The target is a response regulatory domain-containing protein from Alphaproteobacteria.

Target sequence: MQIGVERSKAVDQRRVFVVDDDEITRAALQFMLHDKIETHELATPEEAFAGGVDGLKPHVALLGASFLKLKGPTLIGEFAAHFPDVRILIVCDKHDWPTAVEGIKAGAQGALLKPLTLEAVRKKVDTILRRCGAPPIVQRSVRK

Starting nanobody, numbered sequentially along the chain: EVQLVESGGGLVQAGGSLRLSCVASGISLKGHLLAWYRQPPGNERDWVATIYDGKTKYADSVKGRFTVSRDNAKNTLYLQMNSLEPEDTATYYCWDNDALIWGQGTLVTVSS

Predicted starting complex, target first:
Amino acid sequence: MQIGVERSKAVDQRRVFVVDDDEITRAALQFMLHDKIETHELATPEEAFAGGVDGLKPHVALLGASFLKLKGPTLIGEFAAHFPDVRILIVCDKHDWPTAVEGIKAGAQGALLKPLTLEAVRKKVDTILRRCGAPPIVQRSVRK
Amino acid sequence: EVQLVESGGGLVQAGGSLRLSCVASGISLKGHLLAWYRQPPGNERDWVATIYDGKTKYADSVKGRFTVSRDNAKNTLYLQMNSLEPEDTATYYCWDNDALIWGQGTLVTVSS
Repeated sequence: MQIGVERSKAVDQRRVFVVDDDEITRAALQFMLHDKIETHELATPEEAFAGGVDGLKPHVALLGASFLKLKGPTLIGEFAAHFPDVRILIVCDKHDWPTAVEGIKAGAQGALLKPLTLEAVRKKVDTILRRCGAPPIVQRSVRK
Repeated sequence: EVQLVESGGGLVQAGGSLRLSCVASGISLKGHLLAWYRQPPGNERDWVATIYDGKTKYADSVKGRFTVSRDNAKNTLYLQMNSLEPEDTATYYCWDNDALIWGQGTLVTVSS
């Protein structure tokens, strides 16, 4: 039952992919999110693209800033091509904000700043999921 | 209902100054990472300045001329722009990284 077709809340089966080369950061994020939302750890973007989680697709990707430093901001486009509706948060410390800015310019939705806390991580993921789902009216800019 | 609304844009002569404001409603800006971006006509949106945790950072093209600041009591982010040049012509946007929202933009036109 991948999509929950008889459920009126199709977005209830949302998923988070944590894509970070730091095992400790991946484990921390998994721990903080696993009881709220289906969360999968992947060590590399290539693992995610290859269907490394049994062909599952994420609604949110938490992407380590190290991959942007290594591969450049075109990586954001690669995620969008593989996962057309994915929302991307870049995981970085505050000293790496310039790296996060390049990702945001390329299409990422924002950044999740270290040090990671359970409250901050859950709040940010909840915020981005509301943008993915069909939430009640949220009055943002009427013009982009 | 969460909004960011920029104001203070307009037409200014080269060498002049403008102060942009970004007022938040429906959310507090306190403690948030906030930034200004700009989109020159026909070009992509470029980063201008960031303020977070008492620290500021600037794009090289605006260092020494622009100053980002915030007033938590007024729930407002500011961009003071001095020594403006025609290359500063753009629509300026504020960004809240914690709320993941953009403002609607305010147009700044710098004439020679």

All structures and effects on binding described here are predictions from evaluating modelled interfaces, not measurements.

The first round changes the binder's CDR3 loop: Asn97 to Met, Ala99 to Asp and Leu100 to Met. Asn97 touches target Trp97 and hydrogen-bonds to target Ala111 and Lys124, while the backbones of Ala99 and Leu100 bond to target Arg131. The combination is predicted to be very damaging. The variant has no reliable placement on the target, and no single change can be blamed.

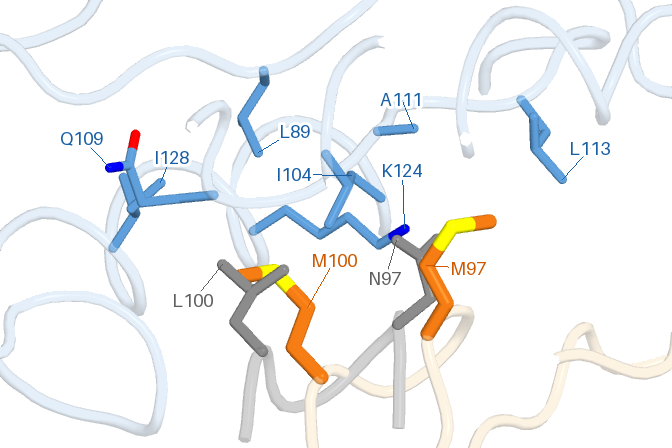
Binder Leu100 to Met and Asn97 to Met near target Leu89, Ala111 and Lys124, with old side chains gray, new ones orange and target residues blue. These views use one predicted model apiece and draw its polar contacts as dashes; some don't hold up in repeat predictions, and the text doesn't count them.

Next, binder Thr50 to Asn alters a CDR2 residue that rests against target Trp97 and hydrogen-bonds to it. The change is predicted to be tolerated, without gain, so the starting design remains the incumbent, the best so far. Asn50 keeps the packing but loses the bond, suggesting that the bond is dispensable.

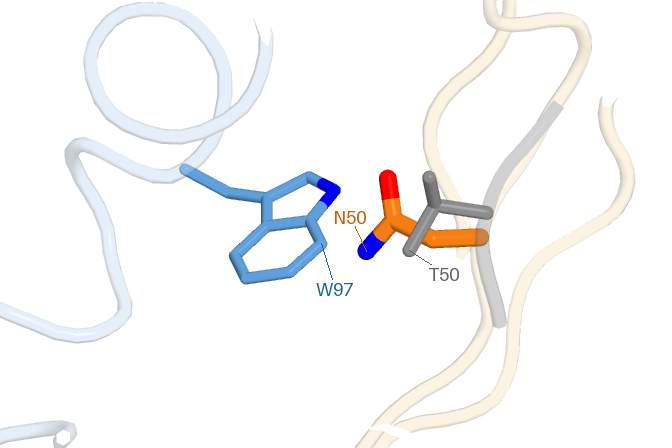
Binder Thr50 to Asn beside target Trp97.

Binder Leu33 to Met and Leu100 to Ile come together. Leu33, in CDR1, contacts target Trp97 and Leu113, while Leu100 nestles among target Leu89, Lys124, Thr127, Ile128 and Arg131. The pair is expected to hurt. The binder shifts: Met33 keeps only target Trp97, and Ile100 reaches target Gln109 but leaves Leu89, Thr127 and Arg131. The salt bridge from binder Asp46 to target Lys105 also breaks, and these losses may outweigh new packing elsewhere.

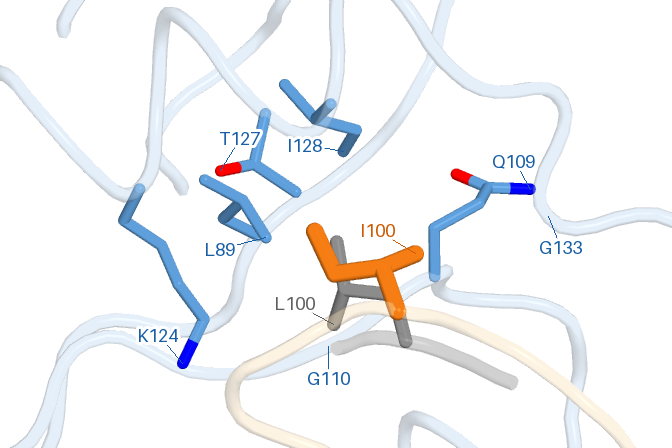
Binder Leu100 to Ile among target Leu89, Gln109, Lys124 and Ile128.

Binder Leu100 to Ile is then made alone, replacing the side chain that meets target Leu89 and Ile128. It is computed to be highly unfavorable, and no dependable pose emerges. Isoleucine is as large as leucine but branches closer to the backbone, so shape seems to matter here as well as hydrophobicity.

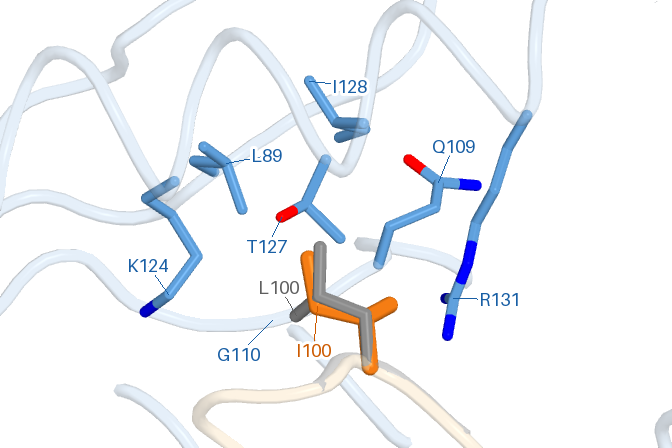
Binder Leu100 to Ile, laid onto the incumbent's pose, near target Leu89, Thr127 and Ile128.

The following round pairs binder Leu100 to Arg with Ile101 to Gln. Leu100 lies against target Leu89, Lys124 and Arg131, whereas Ile101 only grazes that arginine. This is expected to hurt badly. The binding mode is uncertain, but a positive charge would plausibly suit neither the hydrophobic patch nor its basic neighbors.

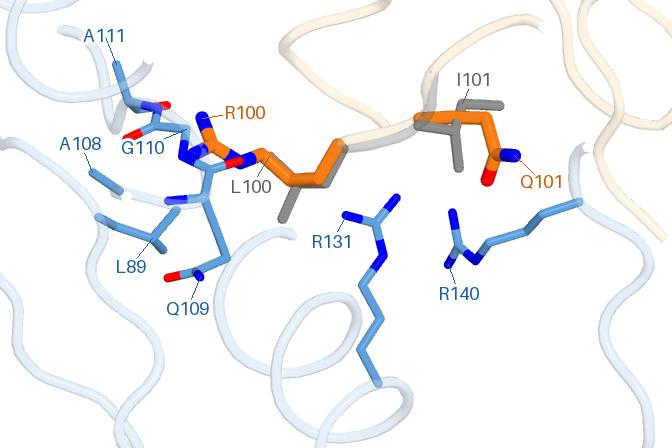
Binder Leu100 to Arg and Ile101 to Gln, overlaid on the incumbent's pose, near target Leu89, Gln109 and Arg131.

Binder Leu33 to Ile reshapes the side chain touching target Trp97 and Leu113. The change is predicted to be damaging. Ile33 keeps both partners, so the contacts do not explain the loss, although the binder settles in a different position.

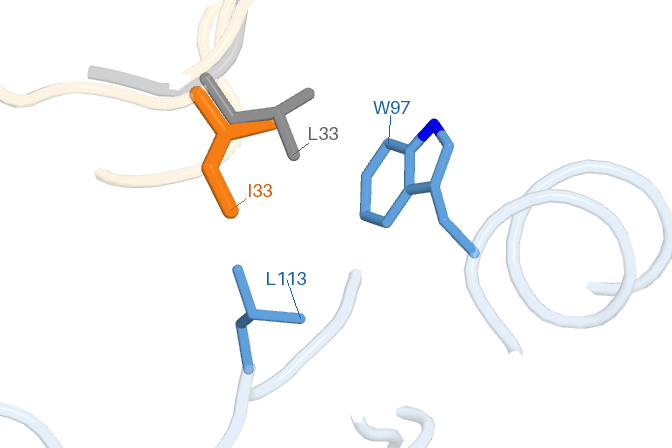
Binder Leu33 to Ile beside target Trp97 and Leu113.

Another round combines binder Tyr52 to Lys, Asp53 to Phe and Asn97 to Ile. Tyr52 leans on target Lys94 and Leu113, Asp53 forms a salt bridge with that lysine, and Asn97 bonds to the backbone of target Ala111. The set is computed to be strongly unfavorable and yields no trustworthy pose. Possible causes include a new positive charge near target Lys94, the removal of its acidic partner, and isoleucine's inability to form side-chain hydrogen bonds.

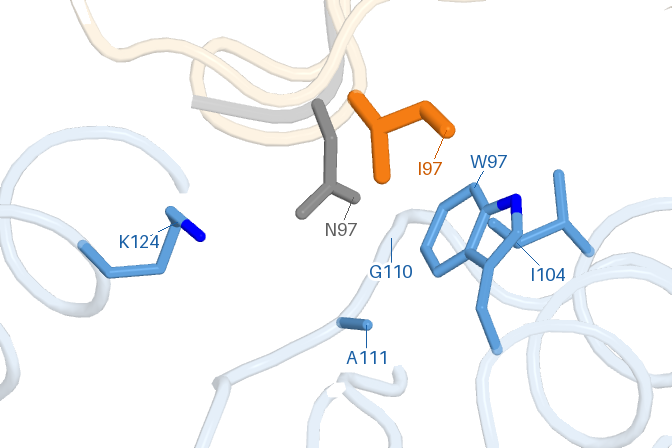
Binder Asn97 to Ile, laid onto the incumbent's pose, near target Trp97, Ala111 and Lys124.

Binder Gly54 to Asp adds a side chain at a CDR2 position with no lasting target contact. It is predicted to be severely damaging, leaving the binder's placement unresolved. Contacts offer no explanation, but glycine allows backbone angles that other residues disfavor, and the loop may rely on them.

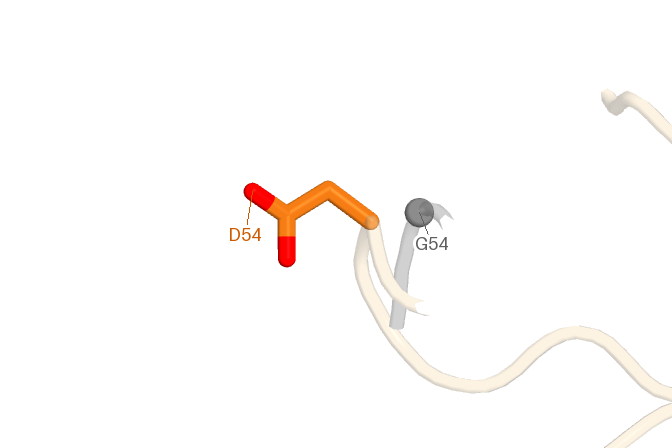
Binder Gly54 to Asp, with no target residue close enough to draw.

Binder Trp95 to His puts a smaller ring where CDR3 meets target Gln109. The effect is computed to be neutral, and the incumbent stays. His95 hydrogen-bonds to that glutamine's backbone, while binder Trp102 gains contact with target Ile104. These interactions may offset the loss of the larger ring.

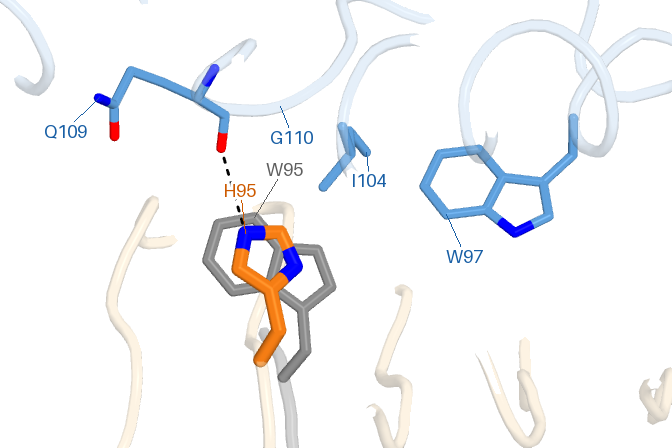
Binder Trp95 to His near target Ile104, Gln109 and Gly110.

Binder Trp95 to Thr and Leu100 to Gln replace the ring on target Gln109 and the leucine on target Leu89 and Ile128. Together they are expected to hurt greatly. No convincing complex results, perhaps because two polar side chains now stand where there was nonpolar surface to bury.

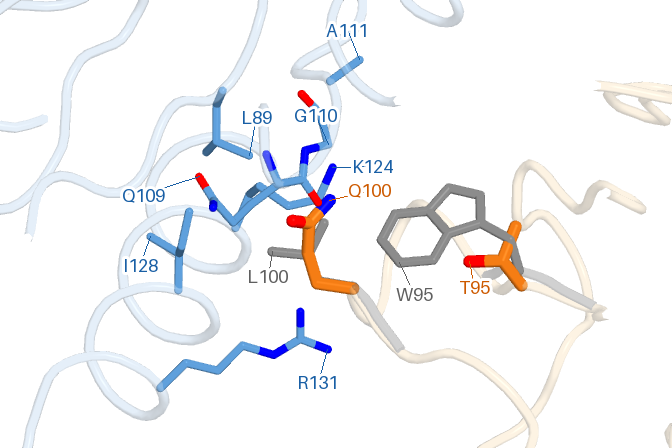
Binder Leu100 to Gln and Trp95 to Thr, overlaid on the incumbent's pose, near target Leu89, Gln109 and Ile128.

Next come binder Lys55 to Arg, Ala99 to Ile and Leu100 to Gly. Lys55 sits near the like charge of target Lys94, Ala99 bonds through its backbone to target Arg131, and Leu100 covers the patch around target Leu89. The result is computed to be unfavorable, with the pose in doubt. Arginine would preserve any repulsion, and glycine has no side chain to replace leucine's packing.

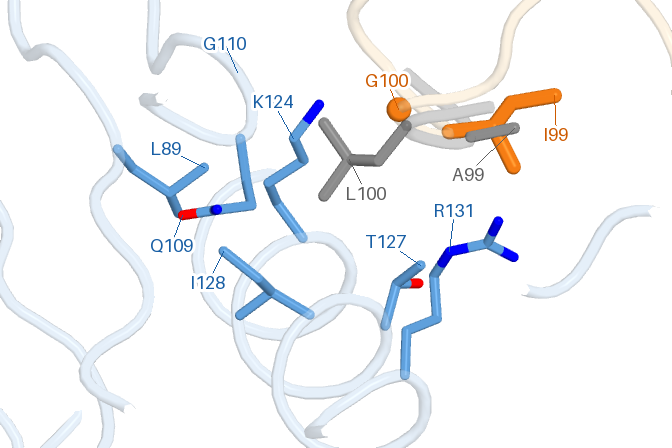
Binder Leu100 to Gly and Ala99 to Ile near target Leu89, Thr127 and Arg131.

Binder Asn97 to His, Ala99 to Gly and Leu100 to Phe alter the stretch that hydrogen-bonds to target Ala111, Lys124 and Arg131. This round is predicted to be very damaging, and its contacts cannot be assigned with confidence. The rings may fit poorly, or glycine may loosen the loop.

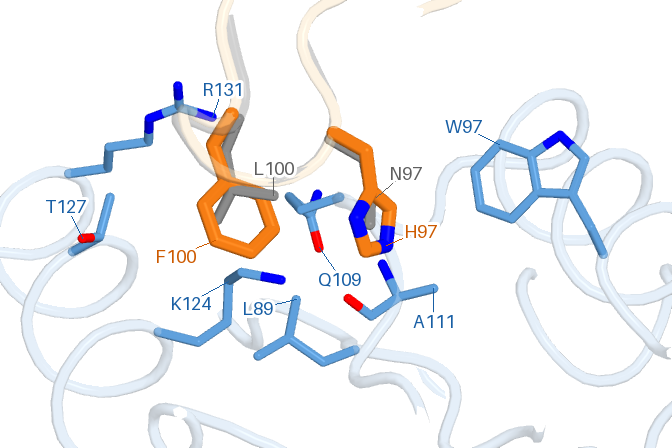
Binder Leu100 to Phe and Asn97 to His, laid onto the incumbent's pose, near target Leu89, Trp97 and Ala111.

Binder Thr50 to Leu and Leu100 to Trp enlarge the residues facing target Trp97 and Leu89, respectively. The pair is computed to be highly unfavorable and has no settled pose. Since the hydrogen bond from Thr50 appeared dispensable earlier, added bulk at either site is the likelier cause.

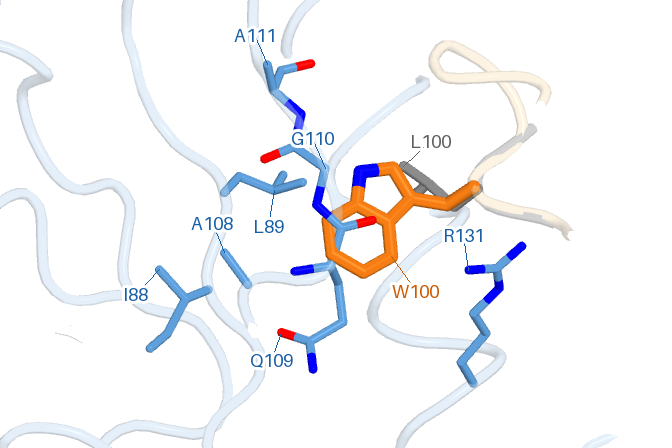
Binder Leu100 to Trp, overlaid on the incumbent's pose, near target Leu89, Gln109 and Arg131.

The next round brings binder Thr56 to Lys, Ala99 to Pro and Leu100 to Ile. Thr56 has no stable target contact, while Ala99 and Leu100 bond through their backbones to target Arg131, with the leucine reaching target Leu89. The combination is predicted to be highly advantageous and becomes the incumbent.

In a shifted pose, Ile100 lies against target Gln109, Gly110 and Lys124, Pro99 brushes target Lys124 and Thr127, and Lys56 grazes target Trp97. Binder Tyr52 and Lys57 gain packing on that tryptophan, while binder Thr50 loses its bond to it and binder Asn97 its packing. Target Lys105 trades its salt bridge with binder Asp46 for contact with binder Trp47. Proline may stiffen CDR3 in a shape that accommodates isoleucine, which fared badly alone, but no single change can be credited.

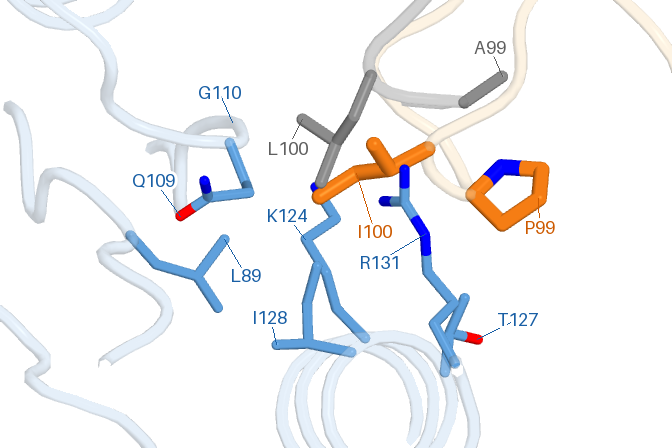
Binder Leu100 to Ile and Ala99 to Pro near target Gln109, Gly110, Lys124 and Thr127.

On this new background, binder Ile100 to Tyr replaces the side chain touching target Gln109, Gly110 and Lys124. It is expected to hurt substantially. Tyr100 reaches target Thr127 and Ile128 but leaves Gly110, and binder Thr50 comes off target Trp97. Although binder Asn97 gains a hydrogen bond to target Lys124, the large ring probably pushes the binder into a poorer overall fit.

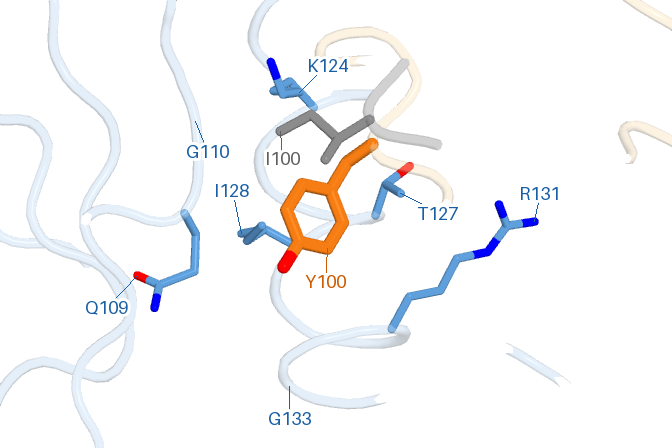
Binder Ile100 to Tyr among target Gln109, Lys124, Thr127 and Ile128.

Binder Ser28 to Thr adds a methyl group to a CDR1 residue with no persistent target contact. The change is computed to be favorable and is carried forward. The pose shifts, yet Thr28 makes no regular contact either, so any benefit is presumably indirect.

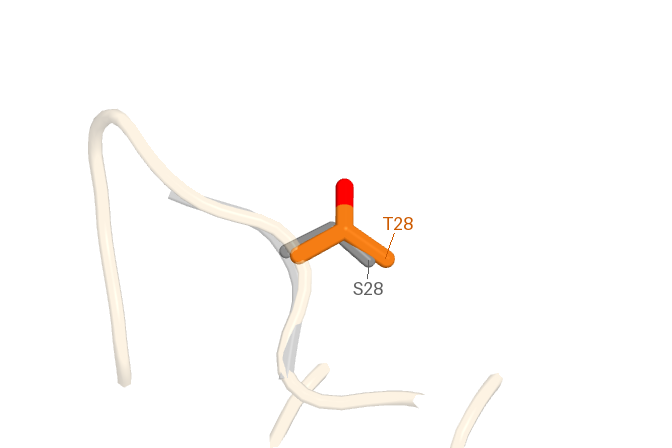
Binder Ser28 to Thr, with no target residue near enough to show.

Binder Asp98 to Asn alters a CDR3 residue that forms a salt bridge with target Lys124 in the incumbent. It is predicted to be strongly damaging. Asn98 only skims the lysine. Because the two side chains are similar in size and shape, the missing negative charge is the likely reason.

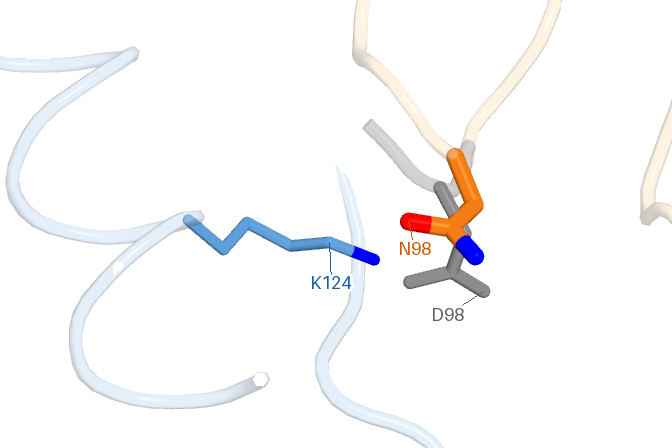
Binder Asp98 to Asn beside target Lys124.

Binder Gly31 to Asn and Leu33 to Met both fall in CDR1, where Gly31 has no consistent target contact and Leu33 now touches only target Leu113. The pair is expected to help and becomes the incumbent. Met33 lies against target Trp97, Asn31 finds no steady partner, and binder Asp53 regains its salt bridge with target Lys94. Flexible methionine may suit the tryptophan ring in this pose, though its effect cannot be separated from that of Asn31.

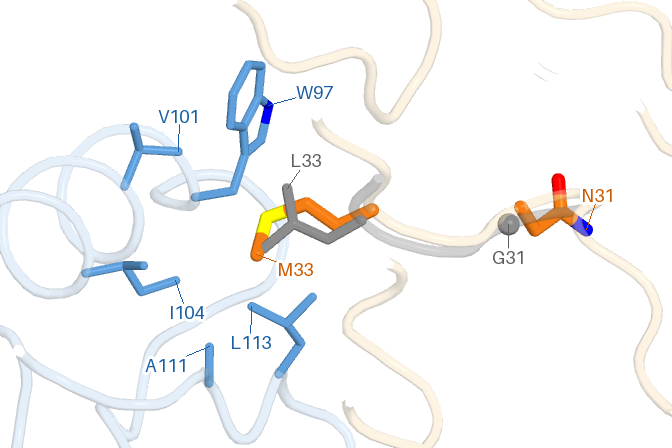
Binder Leu33 to Met and Gly31 to Asn with target Trp97, Val101 and Leu113.

This incumbent is the best design overall, with a confidently modelled interface and much better predicted binding than the start. It carries Ser28 to Thr, Gly31 to Asn, Leu33 to Met, Thr56 to Lys, Ala99 to Pro and Leu100 to Ile.

Final sequence: EVQLVESGGGLVQAGGSLRLSCVASGITLKNHMLAWYRQPPGNERDWVATIYDGKKKYADSVKGRFTVSRDNAKNTLYLQMNSLEPEDTATYYCWDNDPIIWGQGTLVTVSS

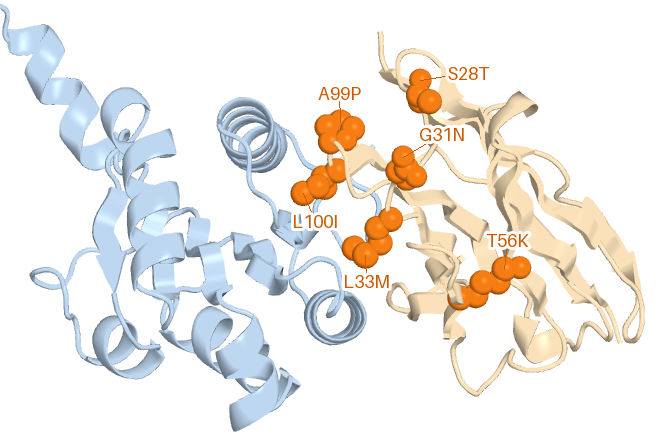
The whole final complex, with the target pale blue, the binder pale orange and side chains that differ from the start as orange spheres.

The predictions favor a binder that surrounds target Trp97 with packing side chains, here Met33, Thr50, Tyr52 and Lys57. Binder Trp47 covers target Val101 and Lys105, and binder Trp95 covers target Ile104 and Gly110. In the starting design, asparagine at binder position 50 and histidine at 95 are each tolerated. The favored polar contacts place acidic residues opposite lysines, with binder Asp53 facing target Lys94 and binder Asp98 retained for its apparent pairing with target Lys124. Binder Asn97 adds a hydrogen bond to the backbone of target Ala111.

At binder position 100, the predictions favor a medium-sized aliphatic side chain matched to its setting: leucine in the starting design, or isoleucine in the company of Pro99 and Lys56. Every variant with an aromatic, polar or charged residue, methionine or glycine there fares worse, though most carry other changes too. The single changes most clearly disfavored in the binder are Gly54 to Asp, Asp98 to Asn, Ile100 to Tyr, and Leu100 to Ile without its companions.